# Editing a minibinder against a Talaromyces RNase III domain-containing protein

The target is an RNase III domain-containing protein from Talaromyces, possibly one domain of it.

Target sequence: MEAKVAACQRIIQYSVTDMRLILEALNMSGQGLFFQGQWMKLPKNTRLAVYGDSAAAHYMCRRWVEMPLTKEQWTGIRKHVLGNSILGRTGIRMGLNYCLNLNPGTTEVSHDMMATSVEAILGAVHLDGGDQALASVMTALGLTSDLLVPLHSGP

Starting minibinder: SEKKRRKLIKQMKKMGDEAIAGMKPDATEEQLRNAVENALQKASSDAIEEMGMSAEDVAEIYEAMMAIYDDYLRRRFQ

Backbone model:
């Protein structure tokens, strides 16, 4: 697990201070695990994924409401940044699939498993470091929208 | 007990070897290490939950077995 946590934190460019949060986010098995010589009984990442989806959507929606964008554009932003296929492809492209604690015999990580785990990682990051940490990690993963960029970033 | 420790070592060797054997021939060192870890973590969980072994005893065996597999994989991919 130490190598998996280190690899995940390198990919997302953020170091989670509460190790239980990041270990839960990487946990797609129904088993406990050893980390740094300690036995930890951790749940699957599914509840943390629910939190992460909500936190990321809220963070983006708060930025959307302050801009001259339509409801239709919001629906598009949410779909193109937080859609399951986007999260799944992003996680696999970045190598986050190799960071997961899986059940024995699982040789491949599905897009749905990867999407859930990306959401759980975002949830762990948000609980650890709030909106600033979440924004940093979403940027590192390319989970951004051109519509949410300030209109006058240049002259 | 010593009987439980020997049983766990045998189970970890079995599950670790099966995890490697179940991977594709072109699996990377990282992929094989992750598969072994998943297997040994499962064996550790079963030893604590089903065999009633202490977490301290299982941790010692887990770390020793992971080191053996890490050395094997490092040599295999040199």
């Amino acid at each position: 697990m130490e190598a998996k946590v280190a690899a995940c934190q390198r990919i997302i460019q953020y170091s989670v201070t509460d190790m239980r949060l990041i270990l839960e986010a990487l946990n797609m098995s129904g088993q406990g695990l050893f980390f740094q010589g300690q036995w930890m009984k951790l749940p699957k990442n599914t509840r943390l994924a629910v939190y992460g989806d909500s936190a990321a959507a809220h963070y983006m929606c708060r930025r959307w409401v302050e801009m001259p964008l339509t409801k239709e554009q919001w629906t598009g932003i949410r779909k193109h940044v937080l859609g399951n296929s986007i999260l799944g492809r992003t996680g696999i492209r970045m190598g986050l699939n190799y960071c997961l604690n899986l059940n024995p015999g699982t040789t491949e990580v599905s897009h749905d498993m990867m999407a859930t785990s990306v959401e759980a990682i975002l949830g762990a990051v948000h609980l650890d470091g709030g909106d600033q940490a979440l924004a940093s990690v979403m940027t590192a993963l390319g989970l951004t929208s051109d519509l949410l960029v300030p209109l006058h970033s240049g002259p | 007990s010593e009987k439980k420790r020997r049983k766990l070592i045998k189970q970890m060797k079995k599950m670790g070897d099966e995890a490697i054997a179940g991977m594709k021939p072109d699996a990377t060192e990282e992929q094989l290490r992750n598969a072994v870890e998943n297997a040994l973590q499962k064996a550790s969980s079963d030893a604590i939950e089903e065999m009633g072994m202490s977490a301290e005893d299982v941790a010692e065996i887990y770390e020793a077995m992971m080191a053996i597999y890490d050395d094997y994989l490092r040599r295999r991919f040199q």

Every structure and every verdict on binding here comes from computation, not experiment.

## The middle of helix 2

We begin with asparagine in place of Gln41, in the binder's second helix. The glutamine rests against the target's Leu33 and Phe34 and hydrogen-bonds to the backbone of Phe34. The edit is predicted to be helpful, and it gives us our working design.

Asn41 keeps Leu33, lets go of Phe34 and forms a hydrogen bond with the target's Asn101. Nearby, the binder's Ser44 picks up the target's Trp39, and Ser45 bonds to the target's Gln31, while Ile48 loses Phe34 and Ala55 loses Trp39. The shorter amide probably lets the helix settle into a better fit.

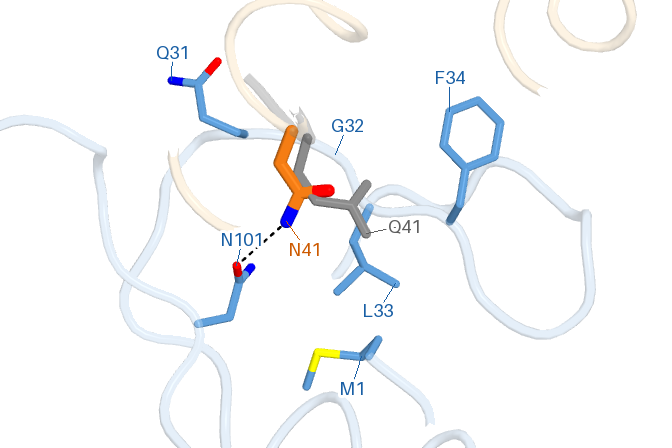
Asparagine in place of Gln41 near the target's Leu33, Phe34 and Asn101, with the old side chain gray, the new one orange and the target's residues blue. Throughout, dashed lines are the polar contacts of just the one model drawn; the text goes by what most predictions agree on, which may be fewer bonds.

One turn back, we put aspartate in place of Asn38, which hydrogen-bonds to the target's Lys4 and to the backbone of Leu102, and also leans on Leu102. This is a predicted gain, and we carry it forward.

Asp38 stays against Leu102 and makes a salt bridge with Lys4. The binder's Ser45 gains a bond to the backbone of the target's Gly32, Ala55 regains Trp39, and Ser44 loses Phe34. The likely benefit is a negative charge facing the lysine, with almost no change in size.

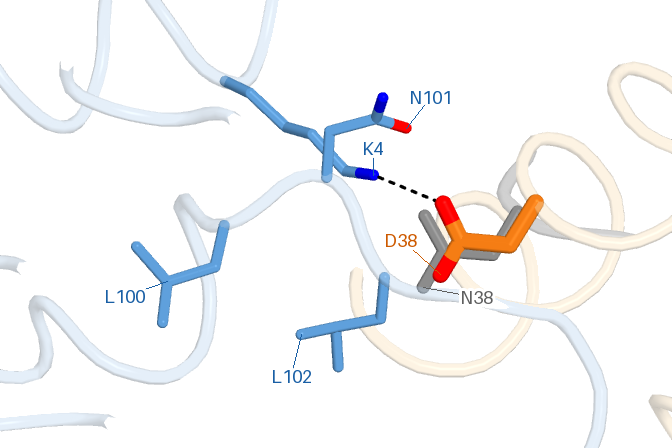
Aspartate in place of Asn38, with the target's Lys4, Asn101 and Leu102.

## Across helices 2 and 3

The next step combines leucine in place of Gln31, arginine in place of Glu37, phenylalanine in place of Glu49 and proline in place of Ala55. The binder's Gln31 touches and hydrogen-bonds to the target's Tyr98, and Glu37 lies against the target's Met1, bonding to its backbone. Glu49 forms a salt bridge with the target's Lys41, and Ala55 sits on Trp39. Together the edits bring a large predicted loss, so we set them aside.

The variant has no reliable bound arrangement. Removing a salt bridge, reversing a charge or putting proline in a helix could each be costly, and we cannot separate them.

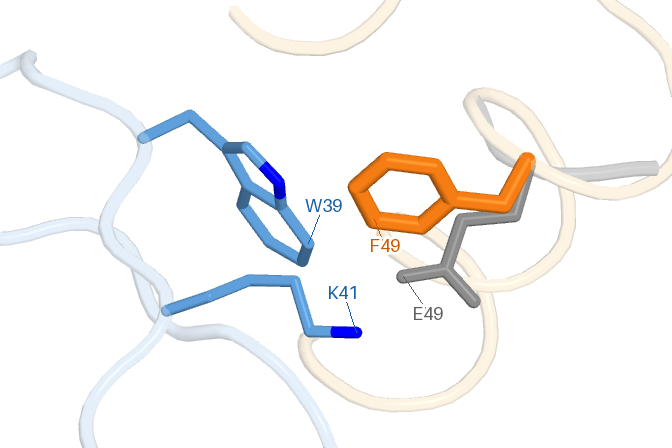
Phenylalanine in place of Glu49, laid onto the earlier design's pose, with the target's Trp39 and Lys41.

Now take arginine in place of Lys42, a binder residue that lies against the target's Gln31 and Pro104. The edit is predicted to be very harmful, and lysine stays.

Arg42 keeps only Pro104. The binder's Asp38 comes off Leu102, Asn41 loses its bond to Asn101, and Ser45 loses its bond to Gly32. Other contacts appear: Glu30 pairs with the target's Arg10, Asn41 bonds to the backbone of Phe34, and Ser44 touches Phe34. The broader tip of arginine seems to shift the helix, undoing contacts that came with our earlier gains.

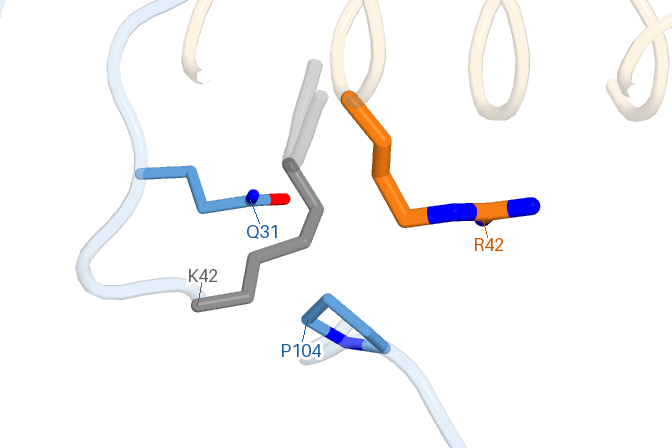
Arginine in place of Lys42, with the target's Gln31 and Pro104.

In helix 3 we try phenylalanine in place of Tyr62, whose side chain rests on the target's Phe34. The result is a large predicted loss, and the working design is unchanged.

No trustworthy pose emerges. Only a hydroxyl has gone, and it had no hydrogen bond to the target, so the contacts do not explain this result.

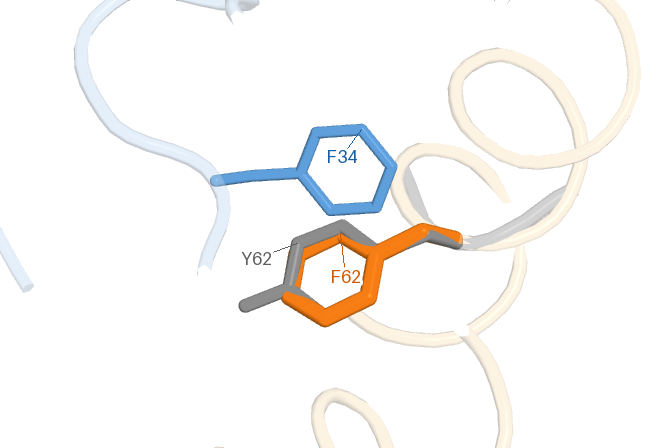
Phenylalanine in place of Tyr62, laid onto the earlier design's pose, with the target's Phe34.

Back in helix 2, one step brings leucine in place of Glu30, leucine in place of Ala39, tyrosine in place of Lys42 and threonine in place of Ser44. Glu30 and Ala39 only graze the target's Ala7 and Pro104, respectively. Lys42 meets the target's Gln31 and Pro104, and Ser44 meets Trp39. This set is predicted to be strongly harmful, and we drop it.

The modelled binder finds no convincing position. Tyrosine at 42 is a suspect, given how arginine fared there, but this step cannot single it out.

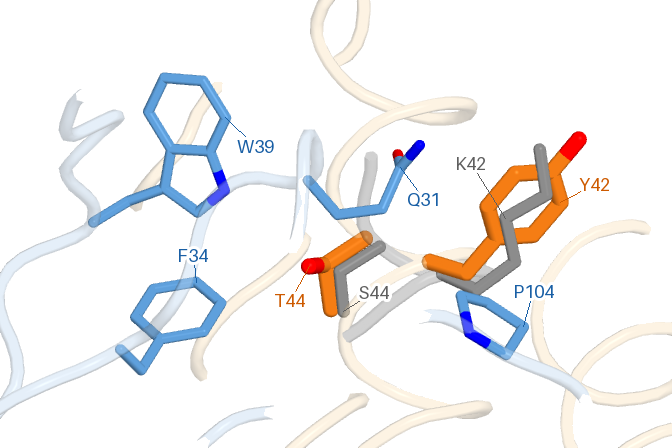
Tyrosine in place of Lys42 and threonine in place of Ser44, with the target's Gln31, Phe34, Trp39 and Pro104.

## Around the target's Phe34 and Trp39

Consider leucine in place of Ala59, where the binder's third helix offers just a methyl group to the target's Phe34. Here we get a large predicted gain, and Leu59 joins the working design.

The leucine keeps Phe34 and also reaches the target's Gly37, with no contacts gained or lost elsewhere. Leucine suits a helix, and it probably fills spare room beside the aromatic ring, burying more nonpolar surface.

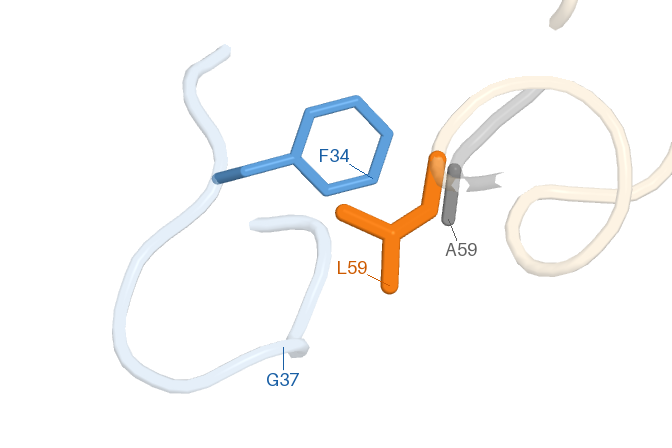
Leucine in place of Ala59, with the target's Phe34 and Gly37.

Next comes alanine in place of Ser44, the binder residue lying against the target's Trp39. On its own, this edit is predicted to be harmful, so we keep serine for the next step.

Ala44 still touches Trp39, and the rest of the interface looks the same. The contacts offer no explanation for the loss.

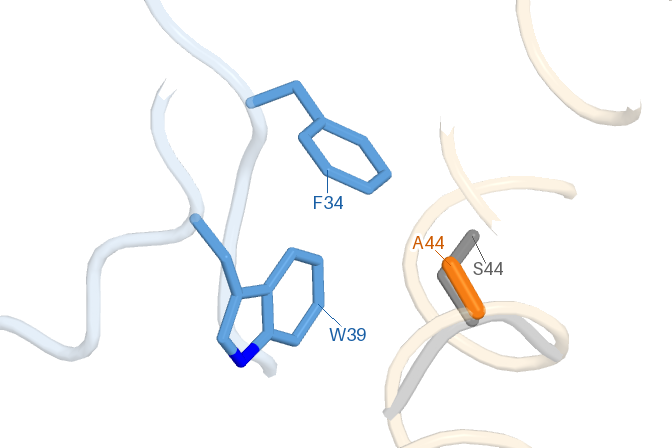
Alanine in place of Ser44, with the target's Phe34 and Trp39.

## The polar face of helix 2

What about phenylalanine in place of the binder's Gln31, which sits against the target's Tyr98? A large predicted loss follows, and we retain glutamine.

We might picture two rings stacking, but the variant has no dependable pose. The site may prefer a flexible polar side chain, which would also fit the earlier set containing leucine here.

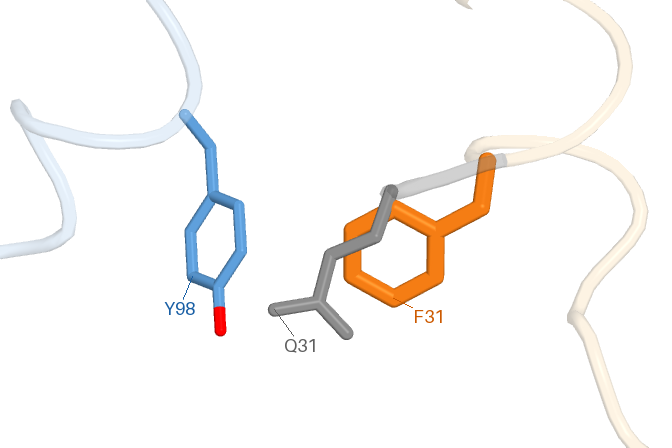
Phenylalanine in place of the binder's Gln31, with the target's Tyr98.

Farther along the helix, we put lysine in place of Glu49, the salt-bridge partner of the target's Lys41. The edit is predicted to be severely harmful and is discarded.

The binding mode becomes uncertain. A reasonable inference is that the acid matters: lysine removes the attraction and sets two positive charges face to face. The earlier phenylalanine at this position also removed that acid.

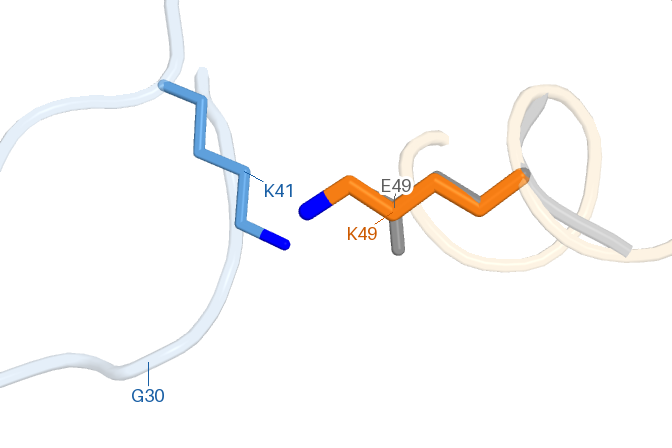
Lysine in place of Glu49, laid onto the earlier design's pose, with the target's Gly30 and Lys41.

We return to the binder's Asn41, which touches the target's Leu33 and bonds to Asn101, and try tyrosine in its place. That is a large predicted loss, so asparagine remains.

No credible complex is modelled. The ring is probably too big for a site where even glutamine does less well than asparagine.

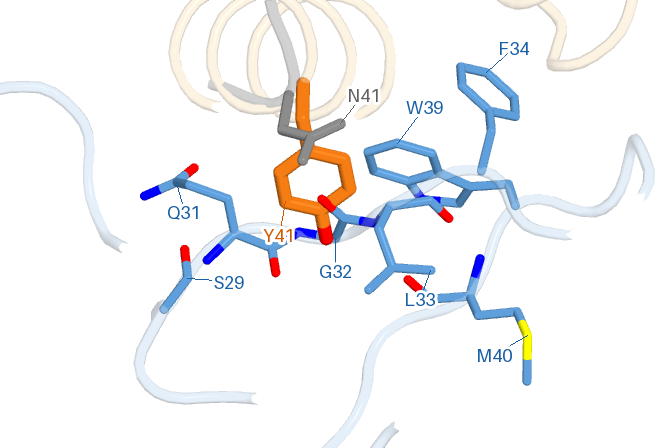
Tyrosine in place of Asn41, laid onto the earlier design's pose, with target residues including Gln31, Leu33, Phe34 and Trp39.

A turn away, we try arginine in place of Ser45. This serine nestles against the target's Gln31 and Trp39, hydrogen-bonding to Gln31 and to the backbone of Gly32. The edit is predicted to be highly harmful, and we leave it behind.

The variant cannot be placed with confidence. Serine makes its bonds at very short reach, so a long, charged side chain probably disrupts them and crowds the surfaces apart.

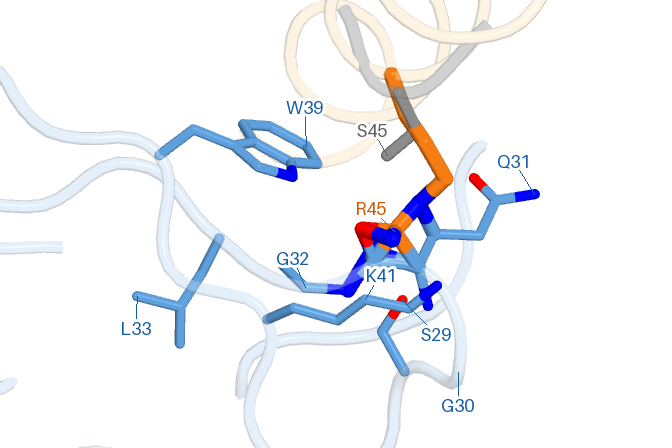
Arginine in place of Ser45, with target residues including Gln31, Gly32 and Trp39.

Now we try leucine in place of Asn41, again at the contact with the target's Leu33 and Asn101. The predicted loss is large, and the working design keeps its asparagine.

Once more the pose is unreliable. Leucine is much closer to asparagine in size than tyrosine is, but its side chain cannot hydrogen-bond. Taken together, the variants suggest that this position needs to be both short and polar.

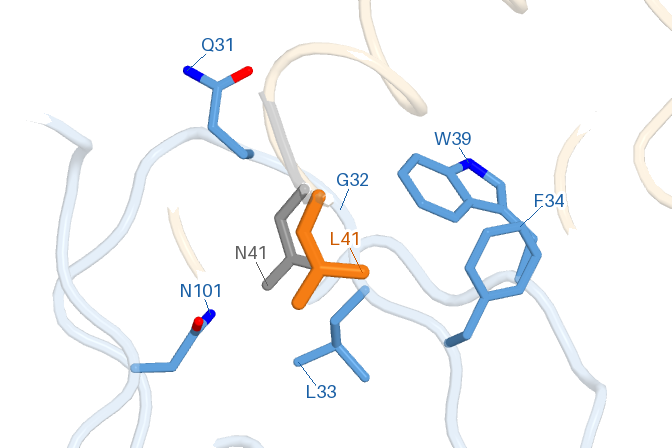
Leucine in place of Asn41, laid onto the earlier design's pose, with target residues including Leu33, Phe34 and Asn101.

## The target's aromatic side chains

This step joins isoleucine in place of Glu30, phenylalanine in place of Leu40, alanine in place of Ser44 and phenylalanine in place of Tyr62. In the working design, Glu30 lies against the target's Tyr98, Leu40 has no consistent contact with the target, Ser44 touches Trp39, and Tyr62 touches Phe34. The combination is predicted to be helpful, and all four edits go forward.

Ile30, Ala44 and Phe62 keep the same partners, and Phe40 likewise makes no lasting contact. The binder's Glu37 loses a salt bridge with the target's Lys4. More nonpolar surface against the three aromatic rings may help, but no single edit can take the credit. Notice that Ala44 and Phe62 were each a predicted loss alone, the latter before Leu59 arrived. Their effects appear to depend on the surrounding sequence.

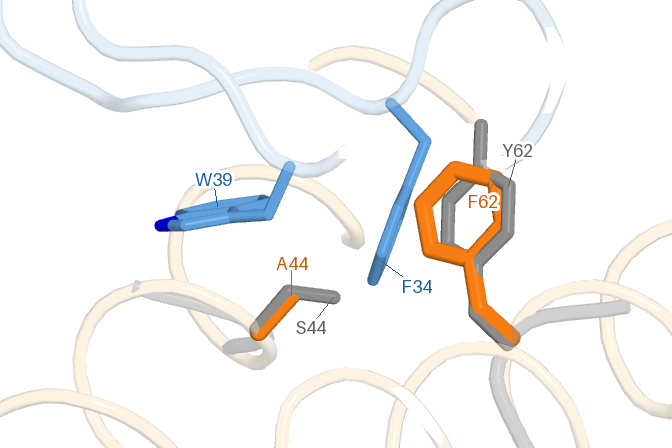
Alanine in place of Ser44 and phenylalanine in place of Tyr62, with the target's Phe34 and Trp39.

Then we put histidine in place of the binder's Asn34, which rests on the target's Lys4 and hydrogen-bonds to the backbone of Tyr98. This comes out as a predicted loss, and we stay with asparagine.

His34 preserves both interactions and adds packing against Tyr98, so the contacts alone do not account for it. Perhaps the ring fits less comfortably than the small amide.

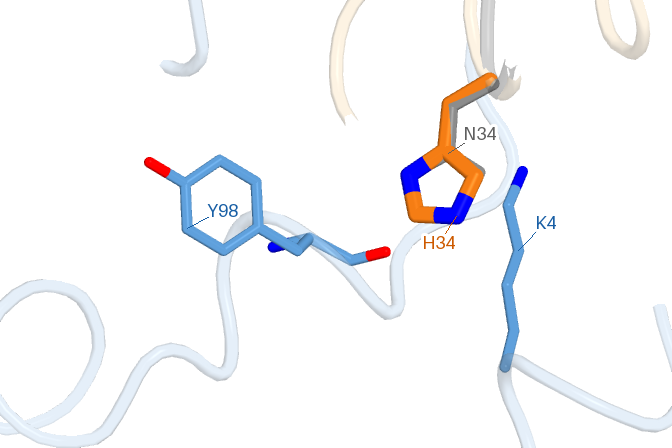
Histidine in place of Asn34, with the target's Lys4 and Tyr98.

In helix 3, we try tyrosine in place of Val58, another binder residue against the target's Phe34. The edit is predicted to be very harmful, and valine stays.

The variant yields no well-defined complex. With Leu59 and Phe62 already around Phe34, there may be no room for another ring.

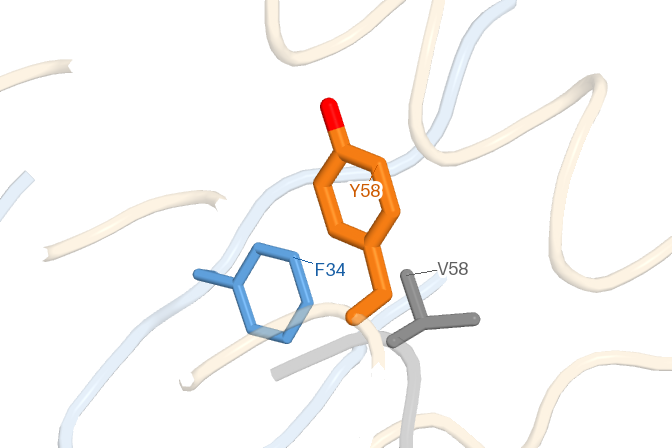
Tyrosine in place of Val58, with the target's Phe34.

## The whole interface

The best design is our working design, carrying Ile30, Asp38, Phe40, Asn41, Ala44, Leu59 and Phe62. It shows a large predicted gain over the start, and its interface is modelled with confidence.

Final minibinder: SEKKRRKLIKQMKKMGDEAIAGMKPDATEIQLRNAVEDAFNKAASDAIEEMGMSAEDVLEIFEAMMAIYDDYLRRRFQ

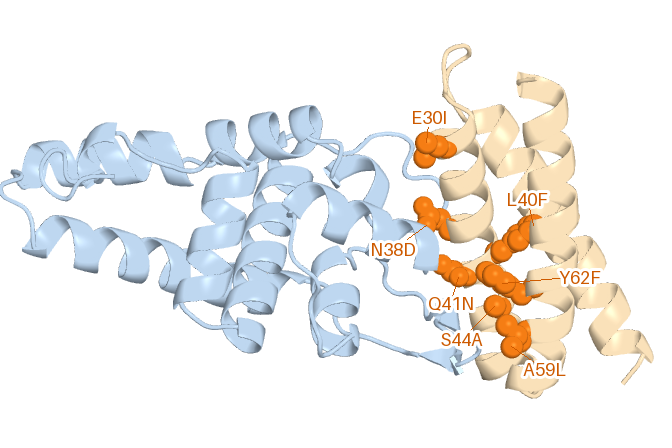
The final complex, with the target pale blue, the binder pale orange and side chains that differ from the start as orange spheres.

So what does this target want? The predictions favor nonpolar cover for its aromatic residues. The binder's Val58, Leu59 and Phe62 surround Phe34, with leucine at 59 giving the largest predicted gain of any single edit. Ala44 and Ile48 meet Trp39, while Ile30 and the polar Gln31 meet Tyr98.

Along the middle of helix 2, they favor short polar side chains: Asn34 for the backbone of the target's Tyr98, Asn41 for Asn101, and Ser45 for Gln31 and Gly32. They also favor acids facing the target's lysines, Asp38 for Lys4 and Glu49 for Lys41, and lysine at binder position 42 beside Pro104.

In the binder, the predictions argue against rings at 31, 34, 41 and 58, arginine at 42 or 45, leucine at 41 and a positive charge at 49. Alanine at 44 and phenylalanine at 62 are favored only in the combination that carried them, so judge such edits together with the rest of the design.